User: The target is a DUF1905 domain-containing protein from Actinomycetota, possibly a single domain of it: MDDYEFSAELWIWQARQEDGWTFLSVPDEVSEEIRAYAASRPPTGFGSVRVSVTIEDSTWQTSVFPGDSGRYALPIKKAVRRAQGIEAGDVATVRLRIIDS

The starting binder is a nanobody, numbered sequentially rather than by an antibody scheme: QVQLVESGGGSVQAGGSLRLSCAASGSTSSVFAYGWFRQAPGKEREGVAALNVPLGLTYYADSVKGRFTVSLDNAKNTVYLQMNSLKPEDTALYYCAATRTFISGPGRPSGYSYWGQGTQVTVSA

Co-folded model of the target and the binder:
Amino acid sequence: MDDYEFSAELWIWQARQEDGWTFLSVPDEVSEEIRAYAASRPPTGFGSVRVSVTIEDSTWQTSVFPGDSGRYALPIKKAVRRAQGIEAGDVATVRLRIIDS
Amino acid sequence: QVQLVESGGGSVQAGGSLRLSCAASGSTSSVFAYGWFRQAPGKEREGVAALNVPLGLTYYADSVKGRFTVSLDNAKNTVYLQMNSLKPEDTALYYCAATRTFISGPGRPSGYSYWGQGTQVTVSA
């Protein structure tokens, strides 16, 4: 229903592993909107919310997951990172829509 | 390839506790989530608990919330299921499972590609 647009930096979660997952933190204002939506819906497994995401000309569906400090974490799959030439440390402009099912 | 070996099952009286262990080996660095499932005779396999490795998020089935705790020791690549206040209806064969892909439905068996052989938990009245 609502489209959100914002810019944020990509980061790698690298706990104790050589390869990590690449995420982008959803800003506070947008995260509050997602949390309000999630609160109005039946709980999901990991507390995640399904979203459609666009970076430049790449659009895909994924989920955002509750993260630290109330910000949702958005995973950025490898195919998108390769297509857009982006990596951890880069800033991407994201358009995000919650998939209402 | 991820290989999973469960241990710690056994018999216990209602109200008791058990801790299950799941030792993971192989290509564990890319595991996104570990799950605990159980299957009683004549019933479908059901999700019990799960853990999202990158973010530390957990999932519990309603029937075990407040009684079971899932955790991961990254150094040992071992996933635990602490089961407290056990009930006869918790009797089942318990399986550890893992996936290397993002999933949003951690209680569904179809999201997991790697499975252990199972460990039996029997809770007597």

What is the site like?

Reply: It is rich in aromatic residues. The target's strands present Trp13, Trp21, Phe23 and Phe65, along with Ala73 and Pro75, and a loop adds Gly45 and Phe46. All structures and binding outcomes here are computational estimates, not measurements. Each design is compared with the parent sequence, meaning the best one so far.

User: The binder's Ser29 and Ser30 in CDR1 only graze the target. In CDR2, Asn52 rests on the target's Phe46, while Pro54 contacts Trp13, Trp21 and Phe23 and makes a backbone hydrogen bond to Trp13. What are Ser29Gly, Ser30Arg, Asn52His and Pro54Leu together likely to do to binding?

Reply: Likely diminish it. No reliable pose emerges, and the loss can't be assigned to any one swap.

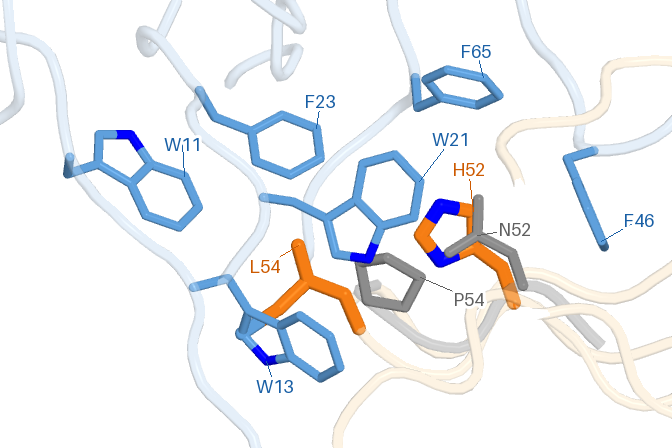
Pro54Leu and Asn52His near the target's Trp13, Trp21 and Phe46, with old side chains gray, new ones orange and target residues blue. These views use one predicted model apiece and draw its polar contacts as dashes; only those that persist from model to model count as bonds in the text.

User: How does Asn52Ser alone, at that Phe46 contact, alter the way the binder recognises the target?

Reply: Predicted recognition worsens, and the pose becomes uncertain. Serine is shorter and still polar, but the contacts don't reveal why it falls short here.

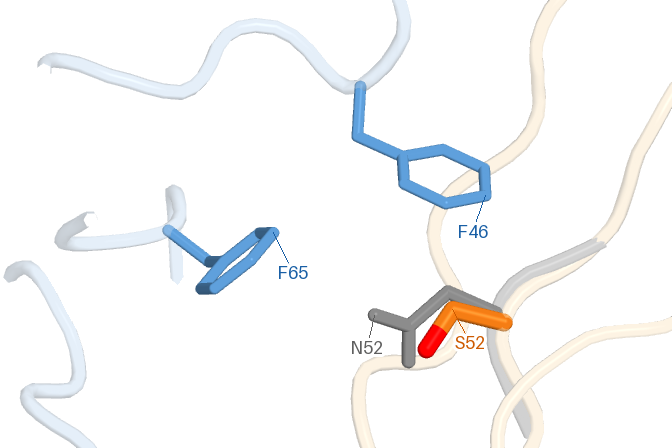
Asn52Ser laid onto the parent's pose, beside the target's Phe46 and Phe65.

User: Characterise the effect of Pro54Asn, where proline meets the target's Trp13, Trp21 and Phe23.

Reply: Unfavourable: modelled binding suffers, with no dependable placement. Proline probably both stiffens the loop and offers the aromatics a nonpolar ring, which asparagine can't do.

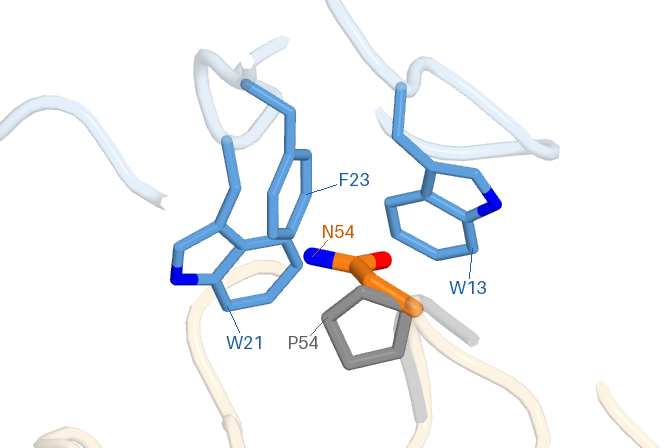
Pro54Asn laid onto the parent's pose, among the target's Trp13, Trp21 and Phe23.

User: The binder's Leu57 lies against Phe46 and Phe65, and its CDR3 Phe102 against Trp21 and Pro75. Does the Leu57Met, Phe102Pro variant gain or lose affinity?

Reply: Neither; predicted affinity is about the same, so the parent sequence stays. Both positions keep their partners, with Met57 adding the target's Pro66 and Pro102 adding Phe65. They seem to tolerate other nonpolar shapes, at least as a pair.

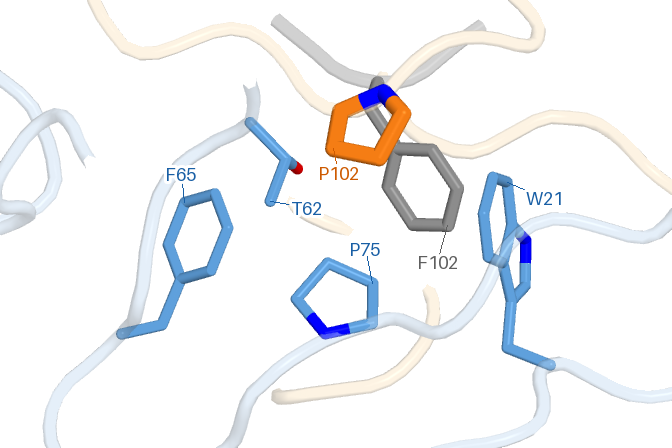
Phe102Pro near the target's Trp21, Phe65 and Pro75.

User: The binder's Tyr59, in CDR2, covers the target's Gly45 and Phe46. What's Tyr59Leu likely to do to binding?

Reply: Likely weaken it, and the binder finds no clear pose. A flat ring may suit the exposed backbone at glycine better than a branched chain does.

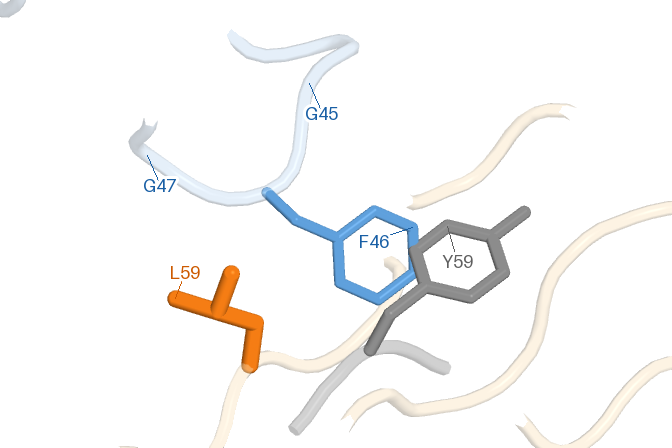
Tyr59Leu beside the target's Gly45, Phe46 and Gly47.

User: How does Asn52Leu, back at the contact with the target's Phe46, alter recognition?

Reply: Recognition is predicted to worsen, without a trustworthy pose. A greasier side chain is apparently not enough here, even beside an aromatic ring.

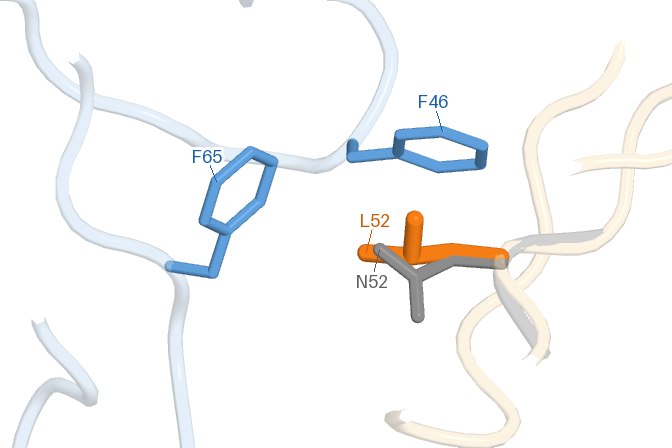
Asn52Leu laid onto the parent's pose, near the target's Phe46 and Phe65.

User: The binder's Phe32, in CDR1, contacts the target's Trp21 and Phe65. Characterise the effect of Phe32Lys.

Reply: Unfavourable: computed binding suffers and the placement is unresolved. Lysine can pair with aromatic faces, but here it probably sacrifices ring packing and brings a charge that is costly to bury.

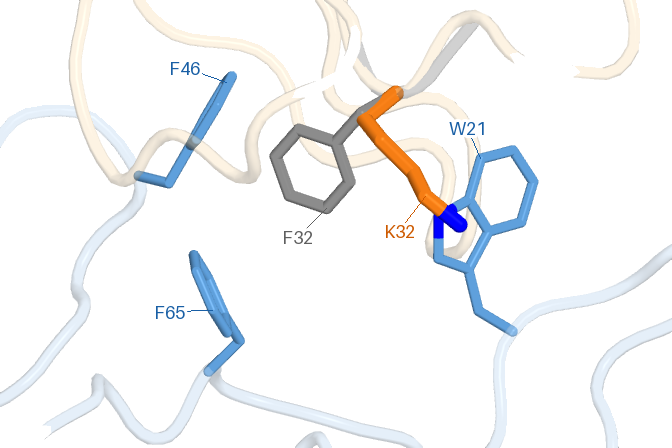
Phe32Lys laid onto the parent's pose, by the target's Trp21, Phe46 and Phe65.

User: The binder's Leu55, in CDR2, touches the target's Phe23, Phe65 and Ala73. Does Leu55Trp gain or lose affinity?

Reply: It gains a great deal of predicted affinity and becomes the parent sequence. Trp55 keeps those partners and reaches Gly67, so its broad ring plausibly covers the patch more fully. The binder's Val53 also picks up Trp21 and its Phe102 picks up Phe65, while Pro54 leaves Phe23.

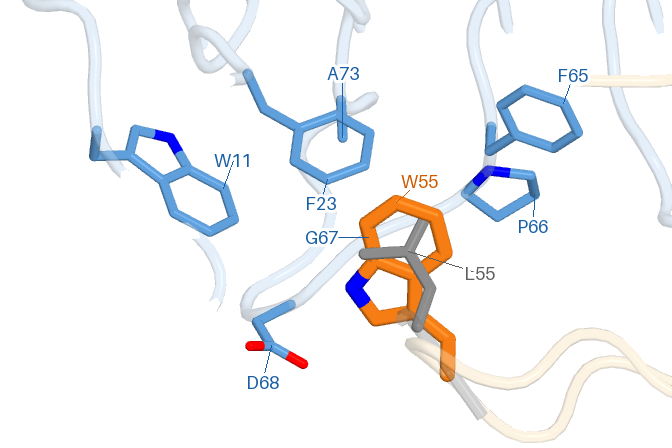
Leu55Trp among the target's Phe23, Phe65, Gly67 and Ala73.

User: In this parent sequence, Ser30 brushes the target's Trp21, Phe32 meets Phe65, Asn52 meets Phe46, and Pro54 meets Trp13 and Trp21. What are Ser30Ile, Phe32Gly, Asn52Glu and Pro54Gly likely to do to binding?

Reply: Likely diminish it sharply, leaving no credible pose. The glycines remove nonpolar surface and may loosen the loops, though no swap is isolated.

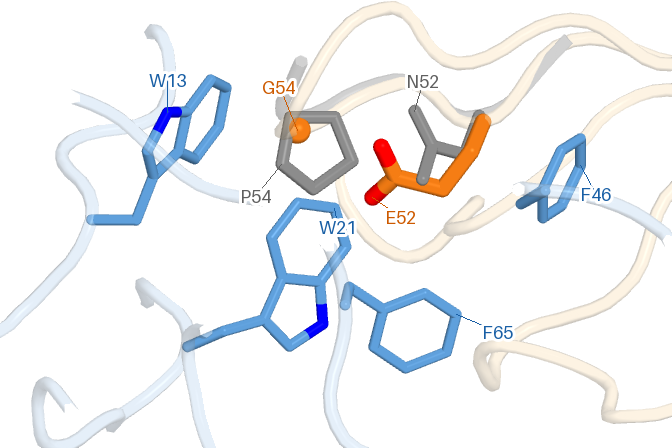
Pro54Gly and Asn52Glu laid onto the parent's pose, near the target's Trp13, Trp21 and Phe46.

User: The binder's Asn52 still touches Phe46. In CDR3, Arg100 has no lasting contact, Phe102 meets Trp21, Phe23, Phe65 and Pro75, and Ser104 skims Gly45, Phe46, Ser48, Arg50 and Ser63. How do Asn52Ser, Arg100Asn, Phe102Ile and Ser104Asp alter recognition?

Reply: Predicted recognition improves, and all four carry forward. Asp104 forms a salt bridge with the target's Arg50, hydrogen-bonds to Ser63 and packs against Ser63 and Phe65. Ser52 and Ile102 keep their predecessors' partners, and Asn100 grazes Trp21. Val53 loses Trp21, and Pro54 loses its hydrogen bond to Trp13.

The charge pair is a plausible contributor, but this design can't separate the swaps. Asn52Ser fared worse alone, so its effect either depends on context or is outweighed here.

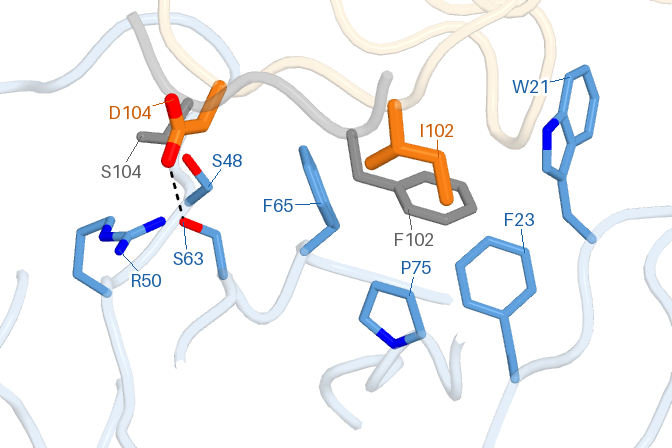
Phe102Ile and Ser104Asp with the target's Trp21, Arg50, Ser63 and Phe65.

User: The binder's Trp55 now spans the target's Trp11, Phe23, Phe65, Gly67 and Ala73, while Thr101 in CDR3 has no stable contact. Characterise the effect of Trp55Leu with Thr101Lys.

Reply: Favourable: modelled binding improves, giving a new parent sequence. Leu55 keeps only Phe23 and Phe65, and Lys101 makes no steady contact. Pro54 regains Phe23, and Asp104 gains a hydrogen bond to Ser48 but stops packing on Ser63. The binder's Ser29 also leaves Arg16, and Ile102 leaves Phe23.

The contacts don't clearly explain the gain. Tryptophan's earlier advantage may depend on the surrounding sequence, or Lys101 may help indirectly.

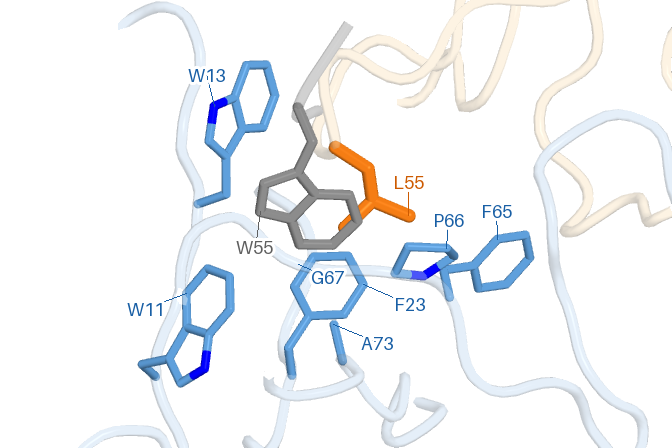
Trp55Leu near the target's Trp11, Phe23, Phe65 and Ala73.

User: The binder's Ser29 hydrogen-bonds to the target's Glu18, Val31 and Asn100 graze Trp21, and Tyr59 covers Gly45 and Phe46. Does combining Ser29Pro, Val31Leu, Tyr59Phe and Asn100Arg gain or lose affinity?

Reply: It loses much of its predicted affinity, and no convincing pose remains. Proline can't donate serine's hydrogen bond and phenylalanine lacks tyrosine's hydroxyl, but any of the four could be responsible.

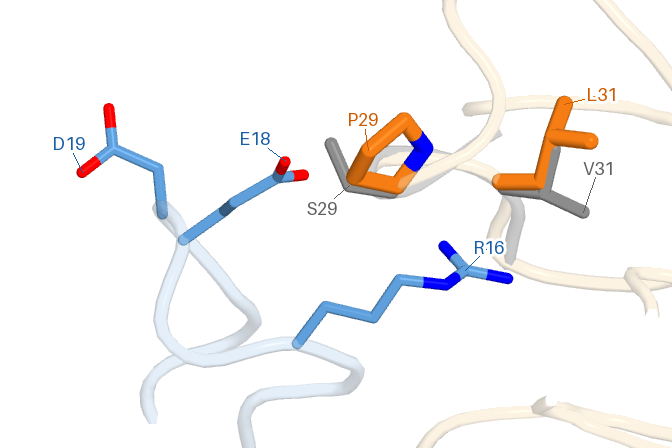
Ser29Pro and Val31Leu laid onto the parent's pose, near the target's Arg16, Glu18 and Asp19.

User: The binder's Leu55 sits on Phe23 and Phe65. Leu51 and Thr58 lightly touch the target's Phe46 loop, and Asn100 brushes Trp21. What are Leu51Lys, Leu55Glu, Thr58Arg and Asn100Thr likely to do to binding?

Reply: Likely reduce it greatly, with the pose left in doubt. Glutamate against phenylalanine rings is a reasonable suspect, although the other swaps may contribute.

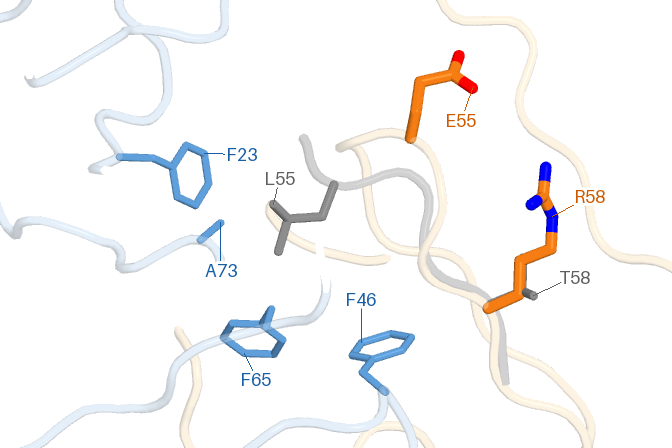
Leu55Glu and Thr58Arg laid onto the parent's pose, near the target's Phe23, Phe46 and Phe65.

User: The binder's Asp104 pairs with the target's Arg50 and hydrogen-bonds to Ser48 and Ser63. How does Asp104Asn alter recognition?

Reply: Computed recognition worsens greatly, and the binder has no secure placement. Asparagine is nearly the same shape but neutral, which suggests that the carboxylate and its salt bridge matter.

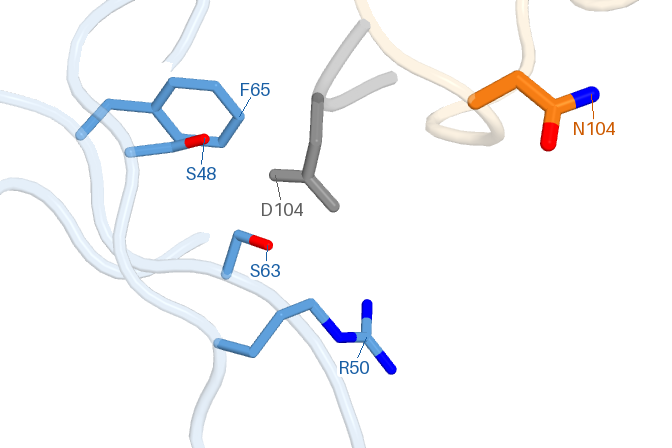
Asp104Asn laid onto the parent's pose, facing the target's Ser48, Arg50 and Ser63.

User: The binder's Ser52 rests on the target's Phe46. Characterise the effect of Ser52Tyr.

Reply: Strongly unfavourable in the prediction. Tyr52 touches Phe65 as well as Phe46, but the binder's Ala33 loses Phe46 and its Ser29 loses Glu18. The bulky ring may push CDR1 out of place.

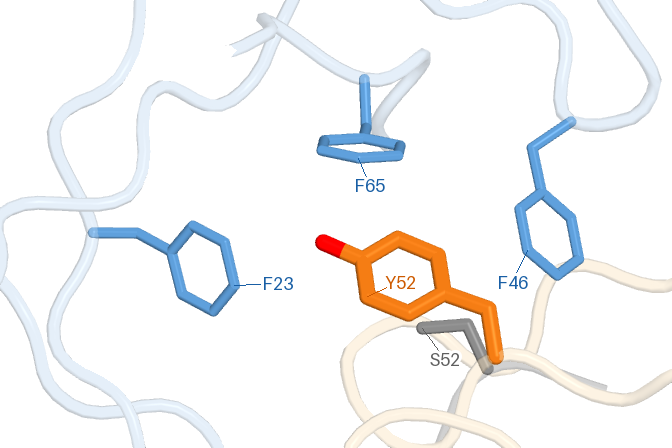
Ser52Tyr among the target's Phe23, Phe46 and Phe65.

User: The binder's Ala50 touches Phe46, Leu55 touches Phe23 and Phe65, Asn100 grazes Trp21, and Pro106 in CDR3 lies on Gly45 and Phe46. Does the Ala50Val, Leu55Val, Asn100Ala, Pro106Ile variant gain or lose affinity?

Reply: It loses predicted affinity by a wide margin. Positions 50, 55 and 100 keep their partners, but Ile106 shifts to the target's Thr44. Asp104 gains a backbone hydrogen bond with Phe46 and loses the one to Ser48. Ala33 leaves Phe46, and the framework's Asn74 loses its bond to Arg16. Disturbed packing around Phe46 is a possible cause, though no swap is tested alone.

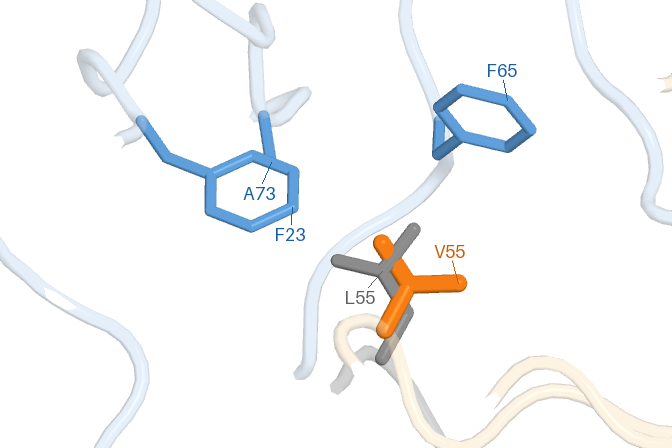
Leu55Val beside the target's Phe23, Phe65 and Ala73.

User: Which design is best overall?

Reply: The one carrying Asn52Ser, Arg100Asn, Thr101Lys, Phe102Ile and Ser104Asp, with leucine restored at 55. It is predicted to bind far better than the start, with a confidently modelled interface: QVQLVESGGGSVQAGGSLRLSCAASGSTSSVFAYGWFRQAPGKEREGVAALSVPLGLTYYADSVKGRFTVSLDNAKNTVYLQMNSLKPEDTALYYCAATNKIIDGPGRPSGYSYWGQGTQVTVSA

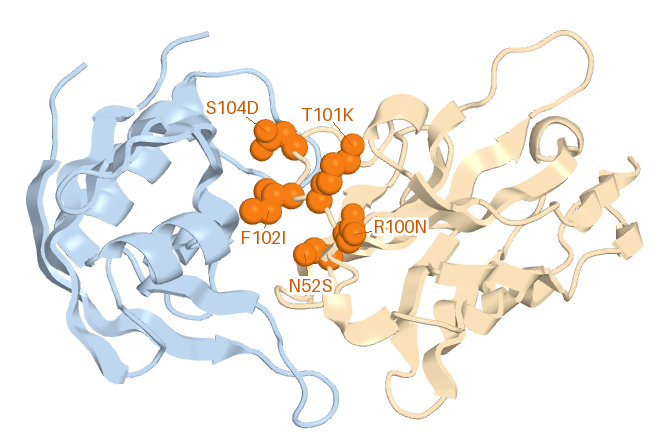
The final complex, with the target pale blue, the binder pale orange and side chains that differ from the start as orange spheres.

User: What does this target want from a binder?

Reply: The predictions favour nonpolar cover for the target's Trp13, Trp21, Phe23 and Phe65, supplied by the binder's Phe32, Val53, Pro54, Leu55, Leu57 and Ile102. Leucine or tryptophan can serve at 55, depending on context, and 57 and 102 allow some nonpolar variation. Around the target's Phe46, they favour compact residues at binder positions 33, 50 and 52, with Tyr59 and Pro106 over the loop.

At the polar edges, they favour Asp104 facing the target's Arg50, Ser48 and Ser63. In the final model, the binder's Ser29 also hydrogen-bonds to Glu18, while Thr28, Asn74 and Asn77 hold Arg16.

They argue against neutralising Asp104, putting a bulky ring at 52, or giving up Pro54 or the ring at 59. Charge at 32 also fares poorly, and probably does at 55 too.